Biochemist: The target is SdhE, an FAD assembly factor from Hyphomicrobiales.

Its sequence is: MTGLNRTSDGLDSRRKRILFRSWHRGTKEMDLLLGGYVEARIGDLEDAELDRLEHLMDAADADLLDWLTGRKPVPTEYDTDIFHAVSDFHNRDQTTN

The starting design, a 63-residue minibinder, is: MSKKEKIRKAEGHIRVLENLIKLQIRHGKKHGWSIKETIEDTKEAKEMIGETKARIEKIKASN

In silico complex, binder last:
Amino acid sequence: MTGLNRTSDGLDSRRKRILFRSWHRGTKEMDLLLGGYVEARIGDLEDAELDRLEHLMDAADADLLDWLTGRKPVPTEYDTDIFHAVSDFHNRDQTTN
Amino acid sequence: MSKKEKIRKAEGHIRVLENLIKLQIRHGKKHGWSIKETIEDTKEAKEMIGETKARIEKIKASN
């Protein structure tokens, strides 16, 4: 038995690639917002949800940030369950233990 | 979109921005950033919160 990195443990190559992309976007804000969401959910998303996540991740970081923070309305093309899940992940009342 | 729904959305955006600030502070502590660096890193998000709060007040004042 080998010890594995918990963030990528048991993930297939597609999910590993998505996780890697989420932390390596090119802007720190989007690394933090998207990487946190993806790390939390990547193991539980089904293939159709992964399709929508990958599509969302193809958008420019400046646009993603503007949409998530309300500077611009999200376009219909990106107004999906995954976009709202990312938004909801960060707009919940969260406490640290 | 109703007045109540507009306010709810704007409040959600504030929570996203507040969580971003929390993540930026945690990231700065992890990487040994000074207080000055952290203030500069979080400045834009704090300004956006102020702008969004002002927008909420305008919505509340409208009919």

Where does it sit?

Structural biologist: Its two helices lie across a largely helical site that includes target K28, E29, L32, L68 to R71, H90 and N91. All structures and binding outcomes here are computed predictions, not experimental measurements. Each variant adds binder mutations to the best design so far, called the template, and is compared with it.

Biochemist: What do Q24R and H27V do to binding?

Structural biologist: Predicted binding is greatly reduced. In the first helix, binder Q24 grazes target E29 and L32, while binder H27 rests against target K28 and L32. The variant cannot be placed reliably, so contacts don't explain the loss.

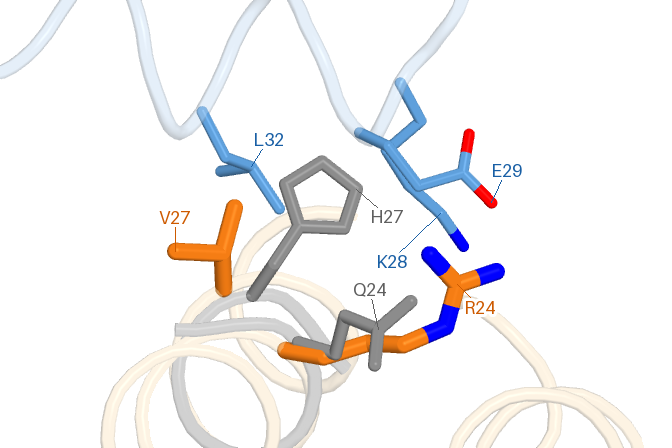
Q24R and H27V, overlaid on the template's pose near target K28, E29 and L32, with old side chains gray, new ones orange and target residues blue. Throughout, dashed lines are the polar contacts of just the one model drawn; the text follows the consensus of the predictions, so the two can differ.

Biochemist: Does G12R with R55E retain, exceed or fall short of the template's binding?

Structural biologist: It is predicted to fall short. Binder G12, in the first helix, only skims target N91, as second-helix R55 does target G70. No dependable arrangement emerges, and either mutation could be responsible.

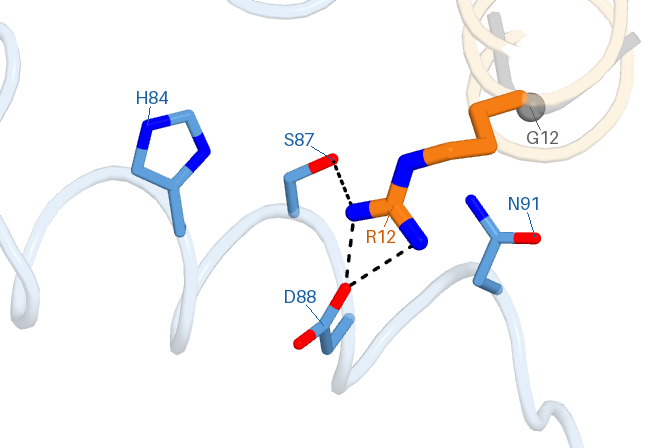
G12R beside target S87, D88 and N91.

Biochemist: After L23R and M48H, does the binder attach better?

Structural biologist: No, it is expected to attach less well. Binder R23 keeps the leucine's contact with target L32 and adds H90. In the second helix, binder H48 still meets target T69 and R71, adding a hydrogen bond to R71, but binder E44 loses its salt bridge to that arginine. New contacts need not mean a net gain.

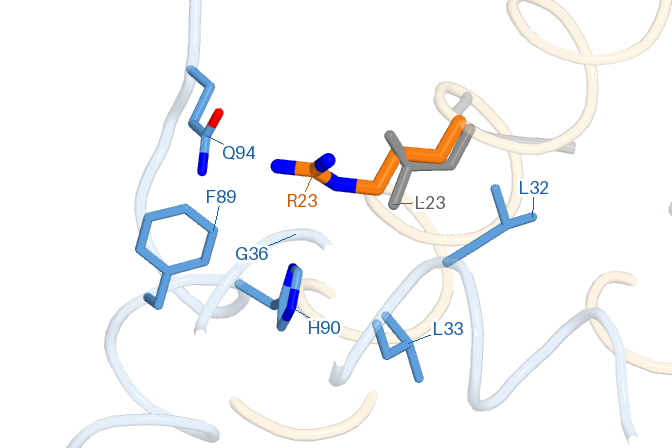
L23R among target L32, L33, F89 and H90.

Biochemist: How does N19T affect binding?

Structural biologist: Modelled binding is reduced. Binder N19, on the first helix, lies against target H90 and hydrogen-bonds to it. With threonine the binder's position is uncertain; perhaps the shorter side chain cannot reach that partner.

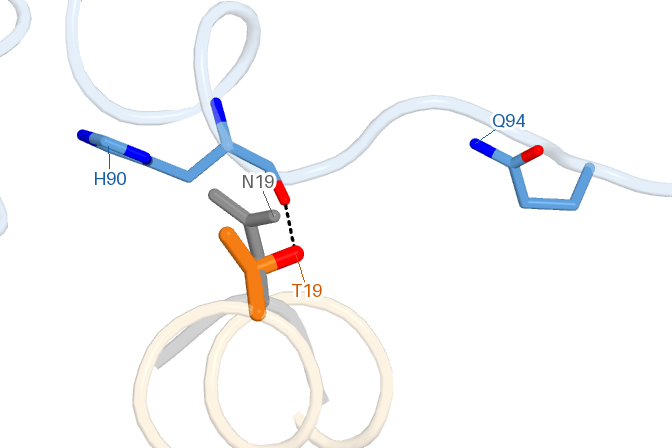
N19T near target H90 and Q94.

Biochemist: How does V16I with Q24L compare with the template?

Structural biologist: It exceeds it in predicted binding and becomes the new template. Binder position 16 keeps target H90 and N91 while trading L68 for S87. Binder L24 settles against target K28 and L32, where glutamine made only marginal contact. Leucine plausibly suits that leucine neighbour and the lysine's hydrocarbon stem, though the two mutations aren't separated here.

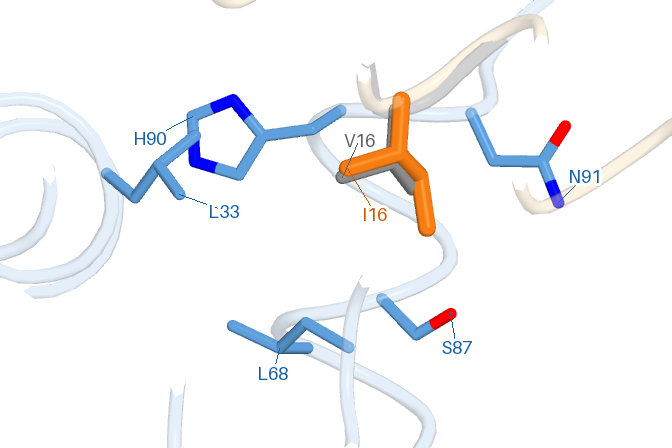
V16I among target L68, S87, H90 and N91.

Biochemist: Do G12S and H13Y make it attach better?

Structural biologist: No, the computed attachment is weaker. Binder S12, like the glycine, hardly reaches target N91. Next door, binder Y13 keeps histidine's contacts with target T69 and G70 and adds L68. These contacts don't account for the decline.

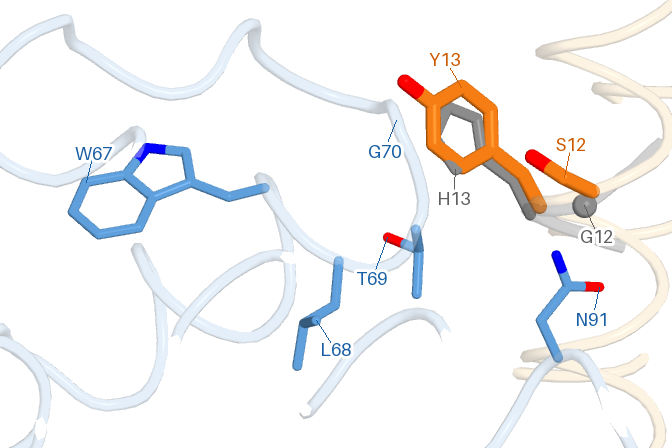
G12S and H13Y beside target L68, T69, G70 and N91.

Biochemist: What is the consequence of E51Q?

Structural biologist: Predicted binding is essentially unaltered, so the template stays. Binder E51, on the second helix, forms a salt bridge with target R71, whereas neutral glutamine finds no lasting partner. That bridge seems dispensable here.

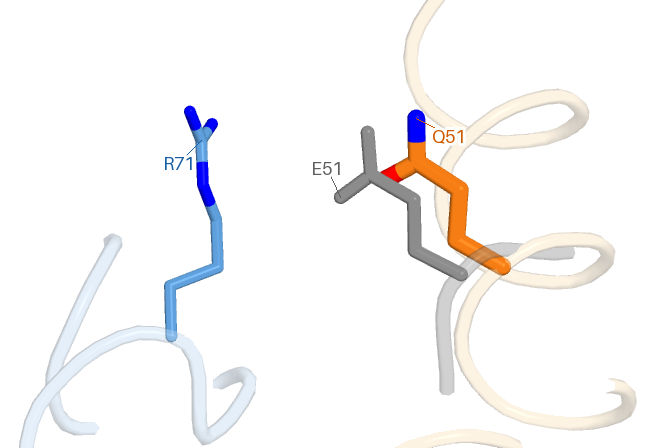
E51Q near target R71.

Biochemist: Does I16Y match, beat or trail the template?

Structural biologist: It trails far behind in the prediction, with no trustworthy placement. Binder I16 nestles against target S87, H90 and N91, and a tyrosine ring is probably too bulky for that space.

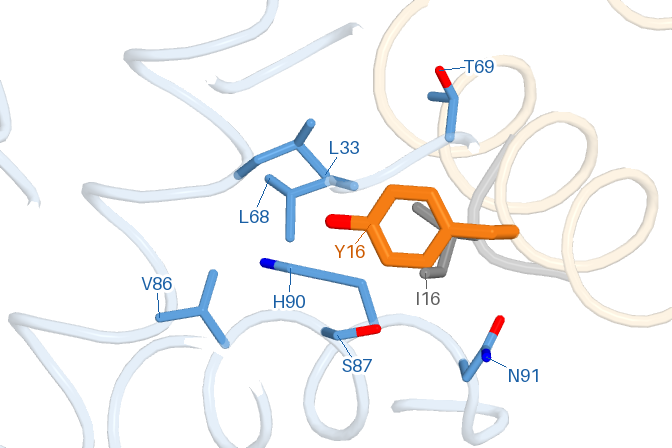
I16Y among target L68, S87, H90 and N91.

Biochemist: Is attachment better with I16M and L24Q?

Structural biologist: No, it is predicted to be much poorer, and the binder's position is unresolved. Flexible methionine replaces the branched residue by target H90, and polar glutamine returns beside target K28 and L32. Either could loosen the nonpolar fit.

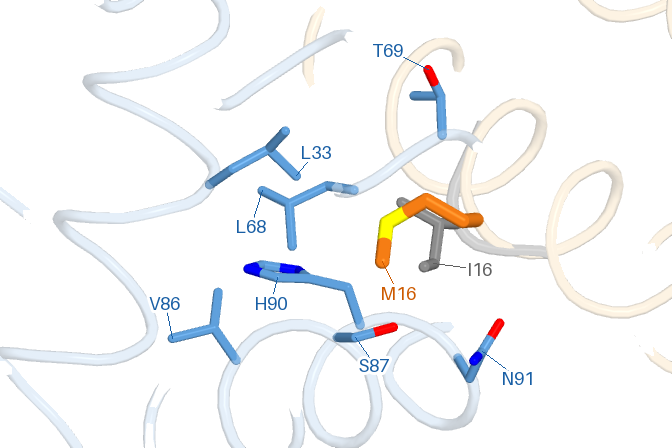
I16M among target L68, S87, H90 and N91.

Biochemist: Summarise the effect of H13S with H27D.

Structural biologist: Computed binding is reduced. Binder S13 hydrogen-bonds to the backbone of target T69 but loses G70, and binder position 27 shifts from target K28 to L32. Added contacts, from binder R15 to target D93 and binder M48 to target L65, evidently don't compensate.

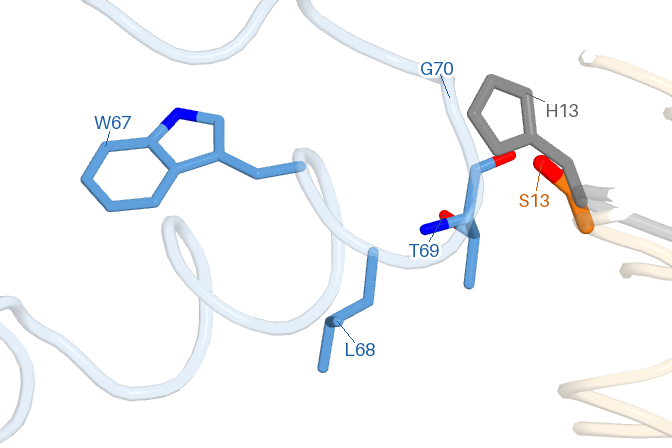
H13S beside target L68, T69 and G70.

Biochemist: Where does H13Y alone stand against the template?

Structural biologist: It retains about the same predicted binding and isn't carried forward. The tyrosine again adds target L68 to T69 and G70, without evident benefit. This implicates G12S in the earlier paired loss, perhaps because binder position 12 has little room for a side chain.

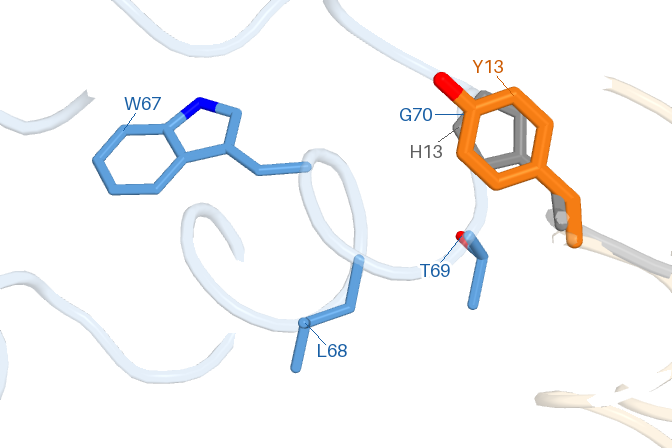
H13Y beside target L68, T69 and G70.

Biochemist: Does L23I improve attachment?

Structural biologist: No, the binder is expected to attach far less well. Binder L23 leans on target L32, while the isoleucine variant has no convincing docked position. Both are equally large and nonpolar, so shape probably matters: isoleucine branches closer to the helix backbone.

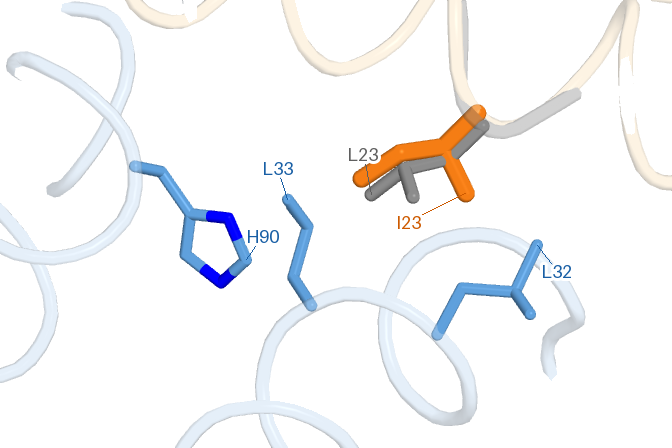
L23I near target L32, L33 and H90.

Biochemist: What does H13S do by itself?

Structural biologist: It reduces predicted binding. Serine again gains a hydrogen bond to the target T69 backbone and gives up G70. Since tyrosine is tolerated, a ring spanning both target residues seems worth more than that bond.

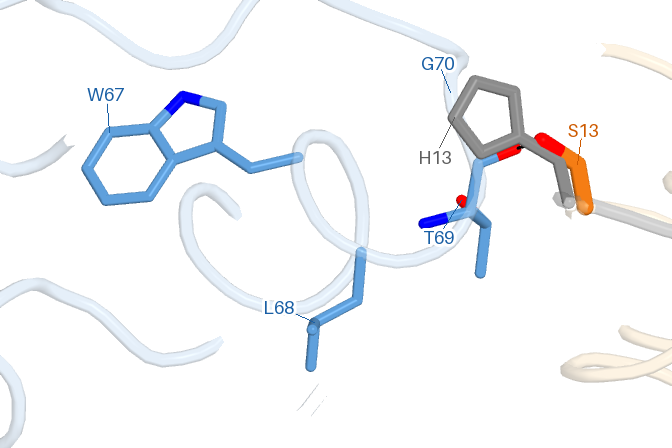
H13S near target W67, L68, T69 and G70.

Biochemist: Does W33E with M48W retain, exceed or fall short of the template's binding?

Structural biologist: It is predicted to exceed it by a wide margin, and both mutations join the template. In the binder's loop, W33 has no consistent partner in the outgoing template, whereas E33 forms a salt bridge with target K28. Binder W48 keeps methionine's contacts with target T69 and R71 and extends to L65, although binder E44 loses its bridge to target R71. Charge pairing, the broad ring or both could explain the gain.

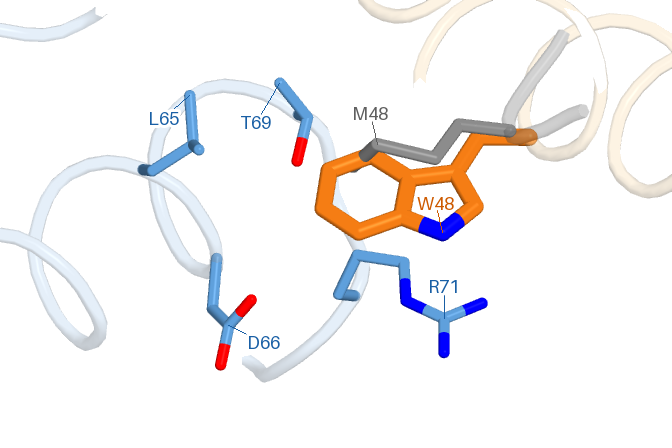
M48W beside target L65, D66, T69 and R71.

Biochemist: Does the binder attach better after I16V?

Structural biologist: No, modelled attachment is about as before, so isoleucine stays. Valine keeps target H90 and N91 and swaps S87 for L68. This hints that Q24L drove the earlier paired gain, though the template has since changed.

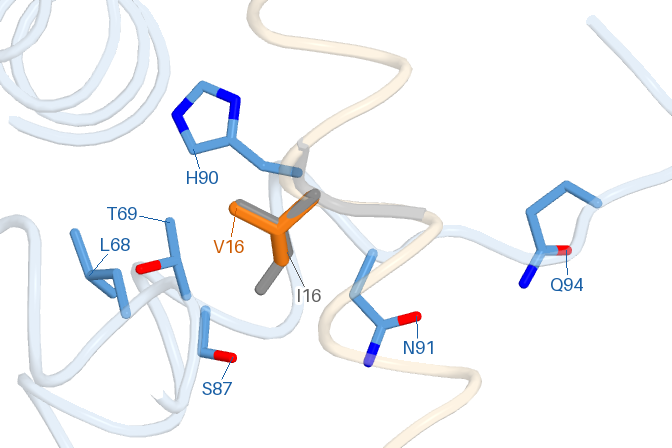
I16V among target L68, S87, H90 and N91.

Biochemist: What does E44R mean for binding?

Structural biologist: Predicted binding is enhanced, and this variant becomes the template. Binder E44, on the second helix, has no stable partner by this point, while arginine forms a salt bridge with target E29. A long, positive side chain plausibly suits that acidic neighbour better. Binder T52 also gains a hydrogen bond to target R71.

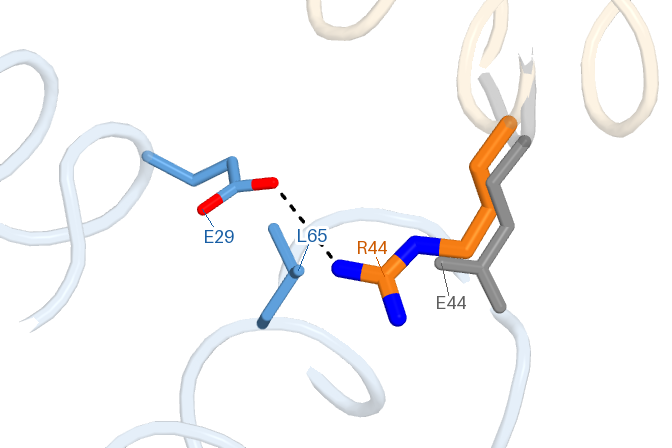
E44R near target E29 and L65.

Biochemist: How does H13Y with L17N compare?

Structural biologist: It falls short of the template in computed binding. Binder Y13 adds target L68, and first-helix N17 keeps leucine's contact with target T69 while hydrogen-bonding to its backbone. Binder W48 also bonds to that backbone but stops packing against target L65 and T69. Binder R44 gains a bridge to target D66 yet nears the like-charged R71, which loses its bridge to binder E51. As H13Y was neutral earlier, the polar asparagine is the likelier cause.

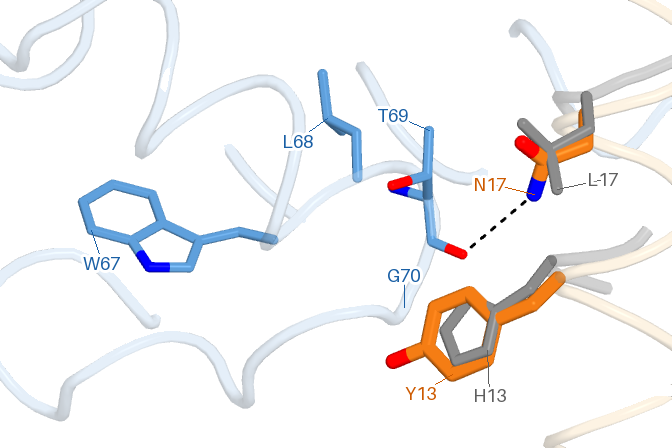
H13Y and L17N beside target L68, T69 and G70.

Biochemist: With I16L and E51W, does it attach better?

Structural biologist: No, predicted attachment is far weaker. Binder L16 touches target L68 instead of S87, keeping H90 and N91, and binder W51 merely brushes target R71, losing the salt bridge. Binder R15, N19 and T52 lose hydrogen bonds to target N91, H90 and R71 respectively, while binder H13 and N19 gain bonds to the target backbone. Neither mutation can be singled out.

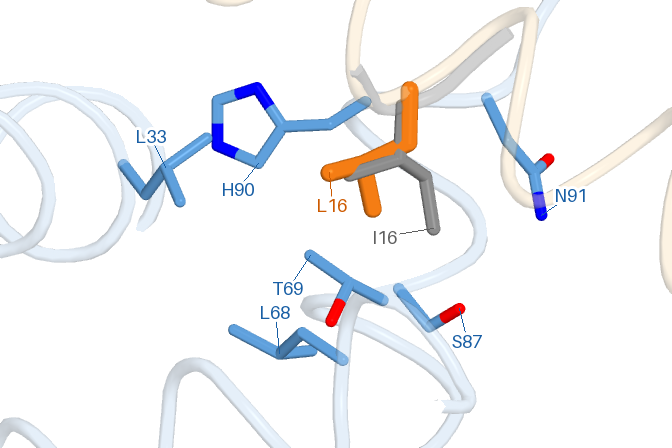
I16L among target L68, S87, H90 and N91.

Biochemist: Which design is best overall?

Structural biologist: The one carrying V16I, Q24L, W33E, E44R and M48W. It is predicted to bind far better than the start, with a confidently modelled interface.

Its sequence is: MSKKEKIRKAEGHIRILENLIKLLIRHGKKHGESIKETIEDTKRAKEWIGETKARIEKIKASN

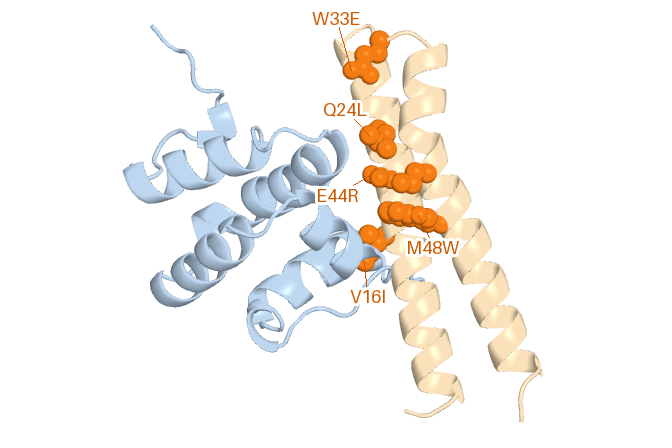
The final complex, with the target pale blue, the binder pale orange and side chains that differ from the start as orange spheres.

Biochemist: So what does this target want from a binder?

Structural biologist: The predictions favor a closely fitted nonpolar face on the binder's first helix: isoleucine or valine at 16 against target H90 and N91, and leucines at 17, 23 and 24 against target T69, L32 and K28. Around these, they favor histidine or tyrosine at 13, glycine at 12, and asparagine at 19 to hydrogen-bond with target H90.

Beyond that helix, they favor arginine at binder 44 opposite target E29 and, as a pair, glutamate at 33 beside target K28 with tryptophan at 48 across target L65, T69 and R71.

They disfavor tyrosine at binder 16, isoleucine at 23, threonine at 19 and serine at 13. Less certainly, since those mutations come in pairs, they disfavor polar residues at 17 and 24. On this surface, an added hydrogen bond does not appear to make up for lost packing.